The target is the CheA signal transduction histidine kinase from Nocardioides, and the sequence used here may cover just one of its domains.

Target sequence: MEDTMTGRLVAELAAMTRVAADQRHARNTLIRIQHDRREAVLDPDALGKILPAHEVVETFRAVNRAVRAEIWDVAQRCEDLSDGVREVRDLFRAVDADVAERFQALLGGPR

The site is a largely helical surface with an adjoining loop, where hydrophobic side chains lie among charged and polar ones. The binder is a 71-residue minibinder with two helices.

Starting binder: MLKEILKQINEIYDRANQGIQKLKDYLVILEDAGDTKSDAYKKVAEVVKKVEKFAKEFNKVIKVQEKLLAS

Co-folded model of the target and the binder:
């Protein structure tokens, strides 16, 4: 009834589950940041037409547009990583169950 | 793949901080001119506060990714 190998496998599968959940959480946080970022917008006309105020606003808007695209891309990469880790975890879980079933069949099967 | 995600998040963080710094420099110019009650000053200050808030959220994501790399 001692099964240190099974205990280690359960711990590894739990760790993979935690990694996937952490990446899903990061993805959700990035999406929330993306929505909140939309409220941090300066119109070119917000500061009047006095230089360098106009230049400062336009520079900030250019940075903001670039950041918008990058946030979405990295959120997608976090989601893909989360999904990939879960797929690997499920594969290991299925293989481990199959190996255990075959081993039991060998022990209890024809002599 | 995780290293590349972390690198990208750090680059976004750096760009956001650069944008914040430009706005803060502008706020200092307005403060030195005594123009702290205008709608322009209030709007820029509000934007700085919002960007600083989501920069903190980026830092939380960075810490999660760094912990995974260390494990």
């Amino acid at each position: 009834m001692e099964d240190t190998m099974t205990g280690r496998l359960v711990a590894e599968l739990a760790a993979m589950t935690r990694v996937a959940a952490d990446q899903r959480h990061a993805r959700n946080t990035l999406i929330r940041i993306q929505h909140d970022r939309r409220e941090a917008v300066l119109d070119p006309d917000a500061l009047g037409k006095i230089l360098p105020a106009h230049e400062v606003v336009e520079t900030f808007r250019a940075v903001n547009r670039a950041v918008r695209a990058e946030i979405w891309d990295v959120a997608q990469r976090c989601e893909d990583l989360s999904d990939g880790v879960r797929e690997v975890r499920d594969l290991f879980r299925a293989v481990d169950a199959d190996v255990a079933e075959r081993f039991q069949a060998l022990l209890g099967g024809p002599r | 793949m995780l290293k590349e995600i972390l690198k990208q998040i750090n680059e976004i963080y750096d760009r956001a901080n650069q944008g914040i710094q430009k706005l803060k420099d502008y706020l200092v110019i307005l403060e030195d001119a005594g123009d702290t009650k205008s709608d322009a000053y209030k709007k820029v200050a509000e934007v700085v506060k919002k960007v600083e808030k989501f920069a903190k959220e980026f830092n939380k994501v960075i810490k999660v990714q760094e912990k995974l790399l260390a494990s």

All structures and binding outcomes here come from computational prediction, and none is measured. Each mutant is made from the best design so far, called the baseline, and compared with it.

## Mutant 1: E4Q

Binder E4 sits early in helix 1, and its contacts are unknown because the starting design cannot be placed reliably on the target. What does removing its charge with E4Q do?

Result: Predicted affinity is about the same, and the start remains the baseline. The binder's placement is still uncertain, so there are no contacts to interpret.

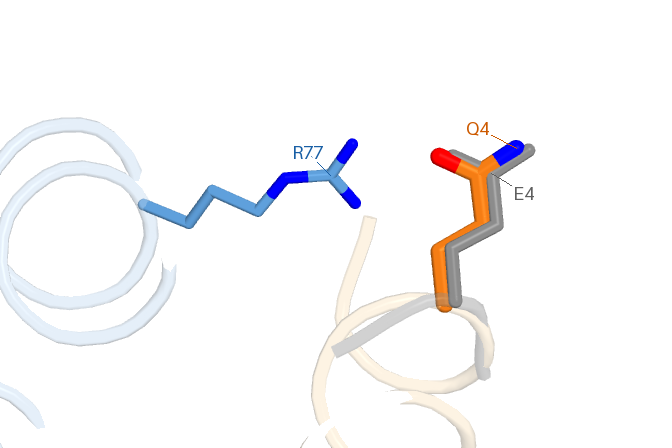
E4Q and target R77, with the old side chain in gray, the new one in orange and target residues in blue. Each close-up shows one of several predicted models, with close polar atoms joined by dashes; the text follows the consensus of the predictions, so the two can differ.

## Mutant 2: R15Q

Binder R15, further along helix 1, likewise has no dependable contacts. How does the design respond to R15Q, which puts a neutral amide in place of a positive charge?

Result: The modelled interaction is essentially unchanged, and the swap is not kept. Q15 rests against target V67, but that contact brings no evident advantage.

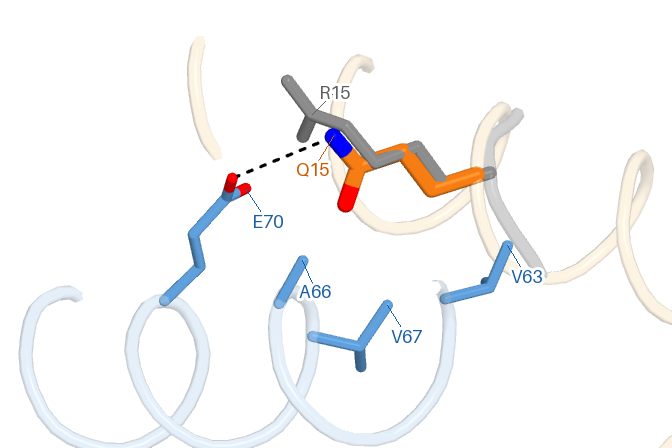
R15Q with target V63, A66, V67 and E70.

## Mutant 3: K43H

Binder K43 lies in helix 2, also without established partners. What happens when K43H trades its flexible, charged chain for an aromatic ring?

Result: Predicted affinity is higher, and K43H becomes the baseline. H43 lies against target L42, D43 and A46 and hydrogen bonds to the backbone of target D43. A compact ring offering both a flat face and polar nitrogens probably suits this spot, where the target's loop meets a helix.

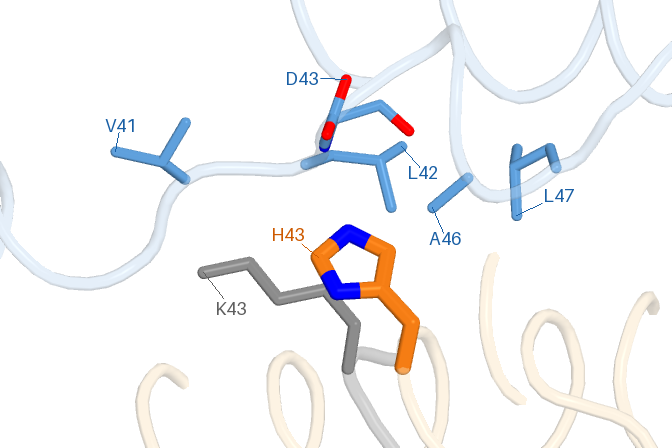
K43H with target V41, L42, D43, A46 and L47.

## Mutant 4: V47I

Binder V47, a turn further along helix 2, touches target A40, L42 and F60. What is the effect of adding one carbon with V47I?

Result: The modelled interaction gets weaker, so valine stays. I47 still meets target A40 and F60, but both it and binder L23 lose contact with target L42. The extra bulk may disturb a close fit against the loop.

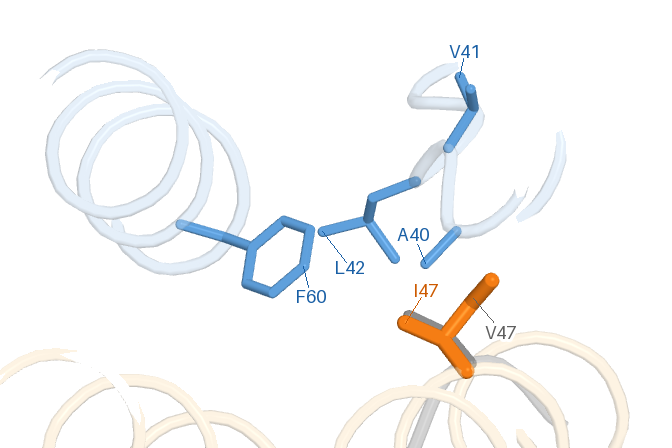
V47I with target A40, V41, L42 and F60.

## Mutant 5: H43N

Binder H43 contacts target L42, D43 and A46, with a hydrogen bond to the D43 backbone. H43N substitutes a smaller amide that can also form hydrogen bonds. How does it compare?

Result: Predicted affinity is lower, and H43 is retained. The binder no longer takes up a well-defined position, suggesting that hydrogen-bonding ability alone cannot replace the ring.

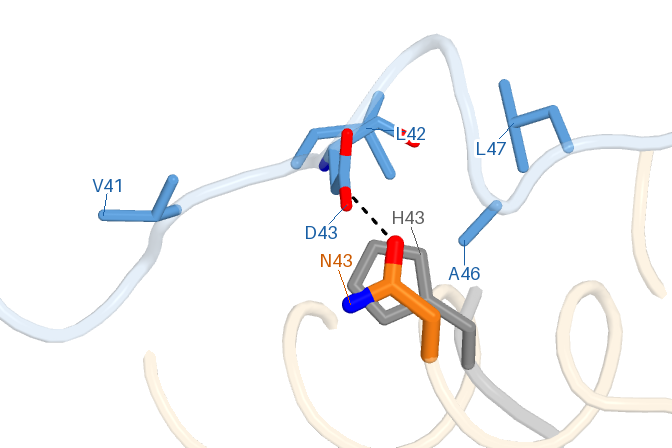
H43N with target V41, L42, D43, A46 and L47.

## Mutant 6: R15K

In the baseline, binder R15 touches target V67 and E70 and forms a salt bridge with the latter. What follows from R15K, which keeps the charge but changes its shape?

Result: Predicted affinity holds about level, and the baseline stands. K15 only grazes target V63, A66, V67 and E70, and binder L2 loses target L81. The salt bridge disappears at little apparent cost, so it is probably not a main anchor.

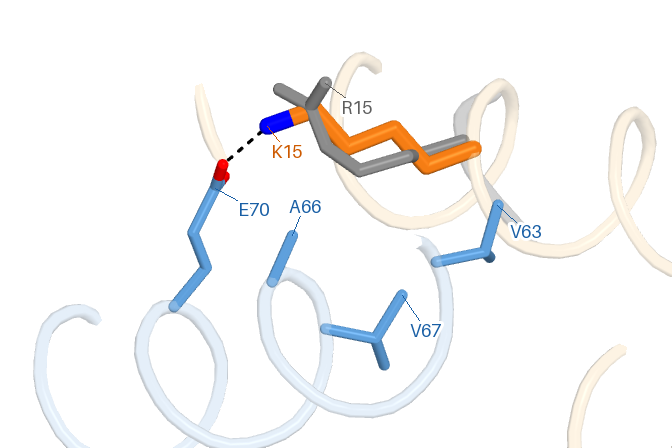
R15K with target V63, A66, V67 and E70.

## Mutant 7: H43Y

The ring of binder H43 sits against target L42, D43 and A46. How does the larger, hydroxyl-bearing ring of H43Y fare?

Result: The modelled interaction is about as strong as before, so histidine stays. Y43 keeps those neighbors, reaches target L47 and hydrogen bonds to the backbones of target V41 and D43. Binder Y26 also gains a hydrogen bond to the target L47 backbone. However, binder L2, R15 and V47 lose their respective contacts with target L81, V67 and F60. Another aromatic ring seems acceptable here, with gains and losses perhaps cancelling.

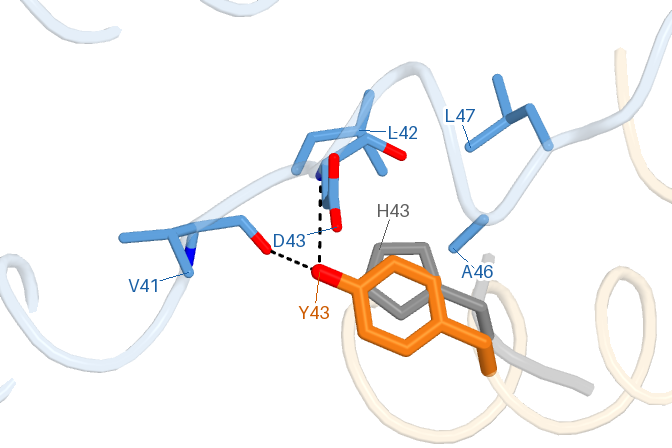
H43Y with target V41, L42, D43, A46 and L47.

## Mutant 8: A40I

Binder A40, early in helix 2, touches target L47. What does A40I do by presenting a larger hydrophobic group to that leucine?

Result: The swap lowers predicted affinity and is dropped. I40 touches the same leucine and finds no new partner. The contacts do not explain the decline, though crowding is possible.

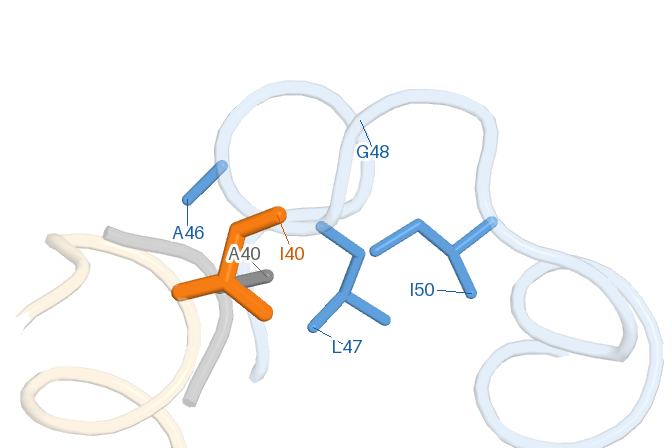
A40I with target A46, L47, G48 and I50.

## Mutant 9: Y26F

Binder Y26 in helix 1 lies against target P52, A53 and V56. Does removing its hydroxyl with Y26F matter?

Result: There is little change in predicted affinity, and Y26 remains. F26 keeps these contacts and adds target L47 and I50. On such a nonpolar patch, the ring probably matters more than the hydroxyl.

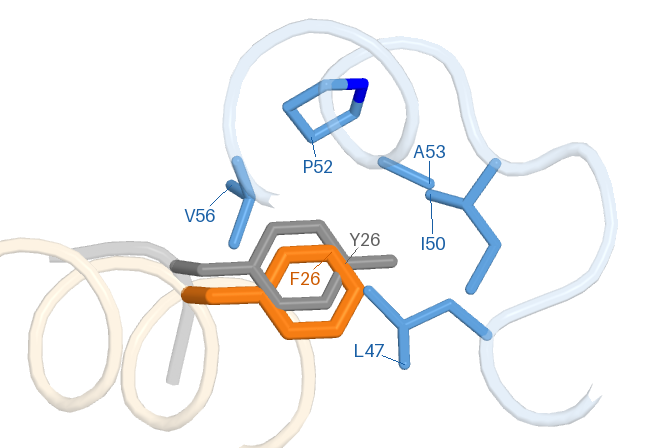
Y26F with target L47, I50, P52, A53 and V56.

## Mutant 10: M1D

Binder M1, in the short loop before helix 1, contacts target L81. What comes of placing a short acidic side chain there with M1D?

Result: The modelled interaction gets weaker, and M1 is kept. D1 has no consistent target partner, probably because a carboxylate prefers water to the surface of a leucine.

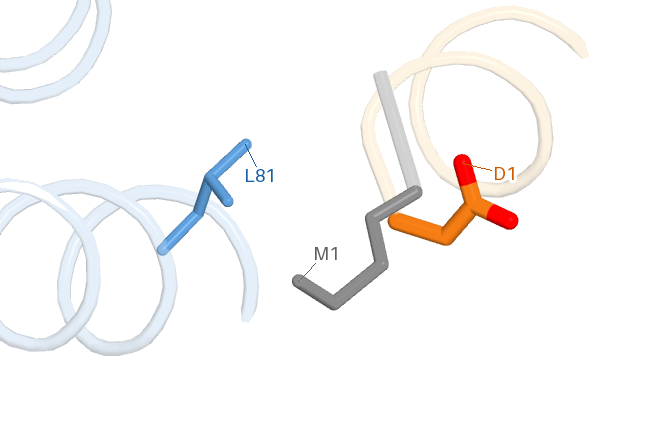
M1D with target L81.

## Mutant 11: A40T

Binder A40 offers target L47 just a methyl group. How does the design fare with A40T, which brings a branched side chain with a hydroxyl?

Result: Predicted affinity is lower, so alanine stays. T40 touches target A46 and L47 and hydrogen bonds to the A46 backbone, while binder L2 loses target L81. Threonine and isoleucine are both bulkier than alanine and less favorable in a helix, which may explain why both fall behind.

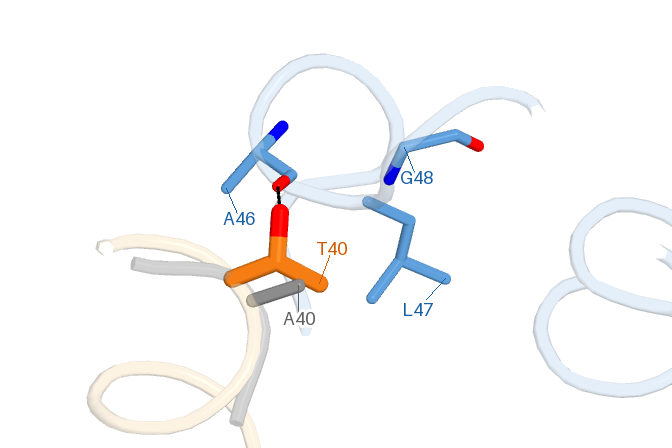
A40T with target A46, L47 and G48.

## Mutant 12: H43M

Binder H43 combines packing against target L42, D43 and A46 with a backbone hydrogen bond. What happens when H43M supplies a flexible hydrophobic chain?

Result: The modelled interaction gets much weaker, and the baseline keeps H43. No reliable binding arrangement emerges. With lysine, asparagine and methionine all trailing histidine and tyrosine, this position appears to need a flat ring that can also hydrogen bond.

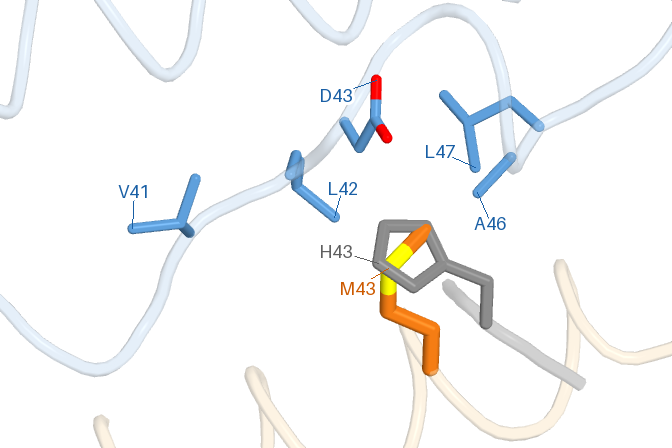
H43M with target V41, L42, D43, A46 and L47.

## Mutant 13: M1V

Binder M1 reaches target L81 with a long nonpolar side chain. How does the shorter, branched one in M1V compare?

Result: Predicted affinity is lower, and the swap is set aside. V1 still touches target L81, so no lost partner accounts for the outcome. Taken with M1D, it suggests that methionine's reach or flexibility is useful.

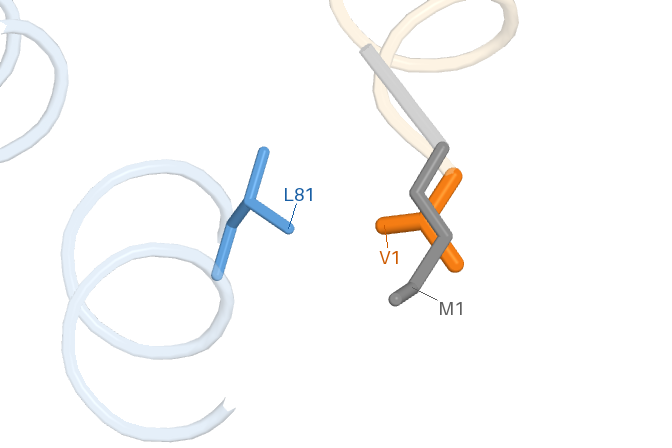
M1V with target L81.

## Mutant 14: I5E

Binder I5 in helix 1 sits against target R77, C78 and L81. What is the effect of I5E, which puts a negative charge near the arginine?

Result: The modelled interaction gets weaker, and I5 stays. E5 touches only target R77 and forms no salt bridge. Binder V61 gains target L30, but binder L2, I12 and F58 lose target L81, V74 and I71, respectively. Isoleucine probably helps seat the binder along this hydrophobic stripe.

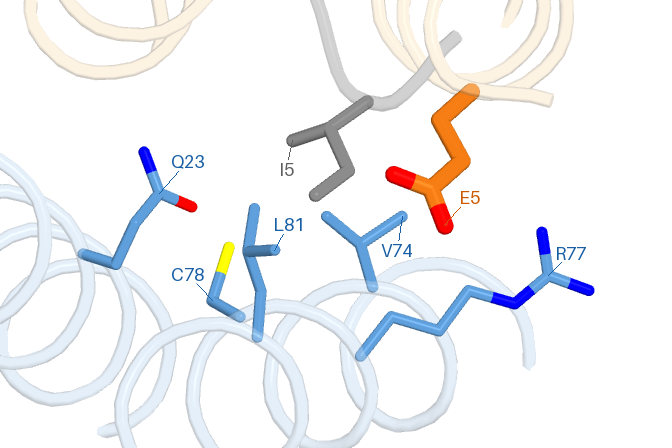
I5E with target Q23, V74, R77, C78 and L81.

## Mutant 15: V51H

Binder V51, midway along helix 2, touches target F60. What happens when V51H replaces this small hydrophobic side chain with a polar ring?

Result: Predicted affinity is much higher, and K43H + V51H becomes the baseline. H51 keeps the contact with target F60, adds target R37 and A40, and hydrogen bonds to R37 and the A40 backbone. Nearby, binder F54 gains target A40 and loses target I33, while binder K50 gives up a hydrogen bond to the target E39 backbone. Histidine likely helps by reaching polar groups that valine cannot engage, while preserving the packing.

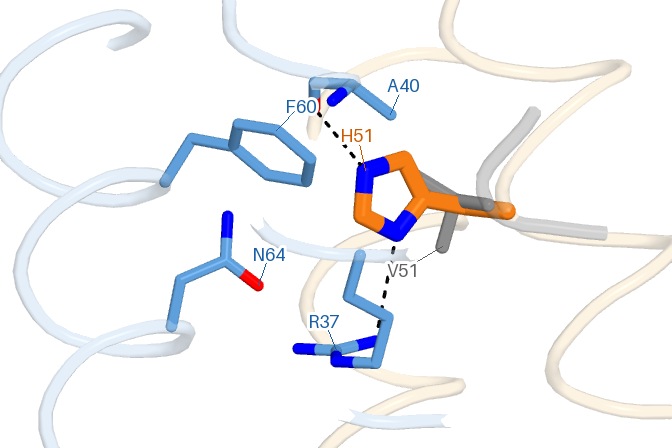
V51H with target R37, A40, F60 and N64.

## Mutant 16: Q8F

Binder Q8 in helix 1 hydrogen bonds to target D73 and R77 and touches target V74. How does the nonpolar ring of Q8F compare?

Result: The modelled interaction is roughly unchanged, so Q8 remains. F8 lies against target V74 and R77 without the hydrogen bonds. Its broader surface may make up for them, or they may contribute little.

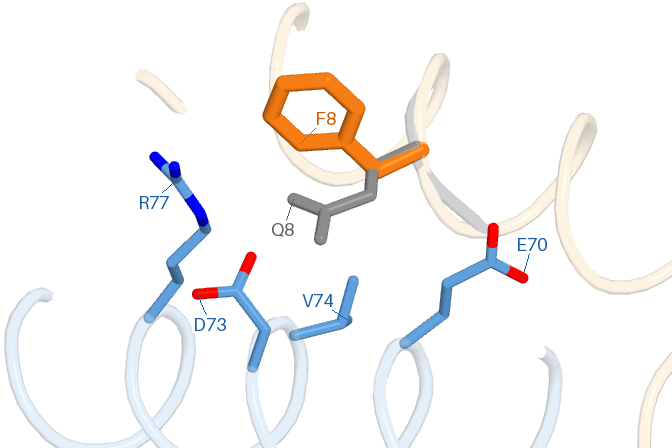
Q8F with target E70, D73, V74 and R77.

## Mutant 17: Q65N

Binder Q65, late in helix 2, hydrogen bonds to target Q23. What does shortening it by one carbon with Q65N do?

Result: Predicted affinity stays about the same, and the swap is not carried forward. N65 also hydrogen bonds to target Q23, so either amide apparently reaches far enough.

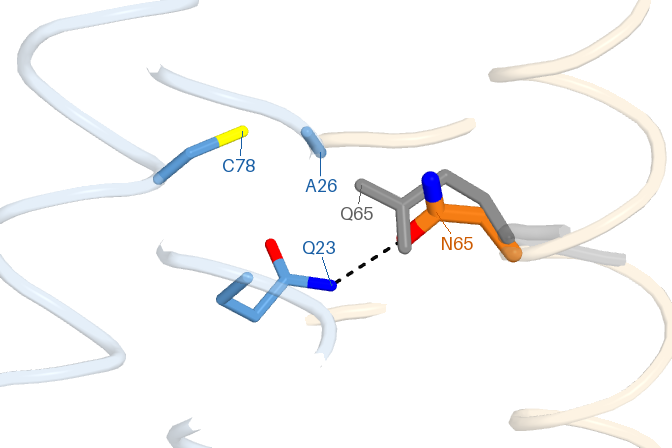
Q65N with target Q23, A26 and C78.

## The best design

The best design overall is K43H + V51H. Its predicted affinity is much higher than that of the start, and its interface is modelled with confidence.

Final binder: MLKEILKQINEIYDRANQGIQKLKDYLVILEDAGDTKSDAYKHVAEVVKKHEKFAKEFNKVIKVQEKLLAS

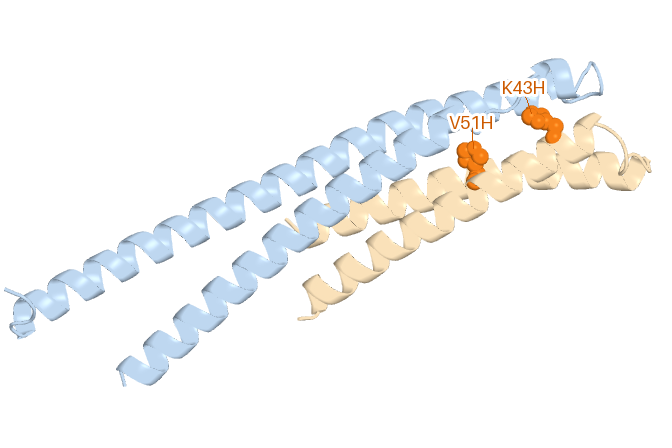
The whole final complex, with the target in pale blue, the binder in pale orange and the K43H + V51H side chains as orange spheres.

## What this target wants

The predictions favor polar rings on binder helix 2, facing the target's loop and its flanks. Histidine at binder position 51 engages target R37, A40 and F60, while histidine or tyrosine at position 43 combines packing with hydrogen bonding to the loop backbone. Nearby, they favor keeping binder A40 small against target L47, and binder V47 compact against target L42 and F60.

At the binder's N-terminal end, they favor hydrophobic M1 and I5 near target L81. Position 26 accepts tyrosine or phenylalanine on the patch around target P52 and V56. The binder's polar contacts at positions 8, 15 and 65 tolerate the swaps tried.

The binder choices that the predictions disfavor are lysine, asparagine or methionine at 43, a return to valine at 51, isoleucine or threonine at 40, isoleucine at 47, aspartate or valine at 1, and glutamate at 5.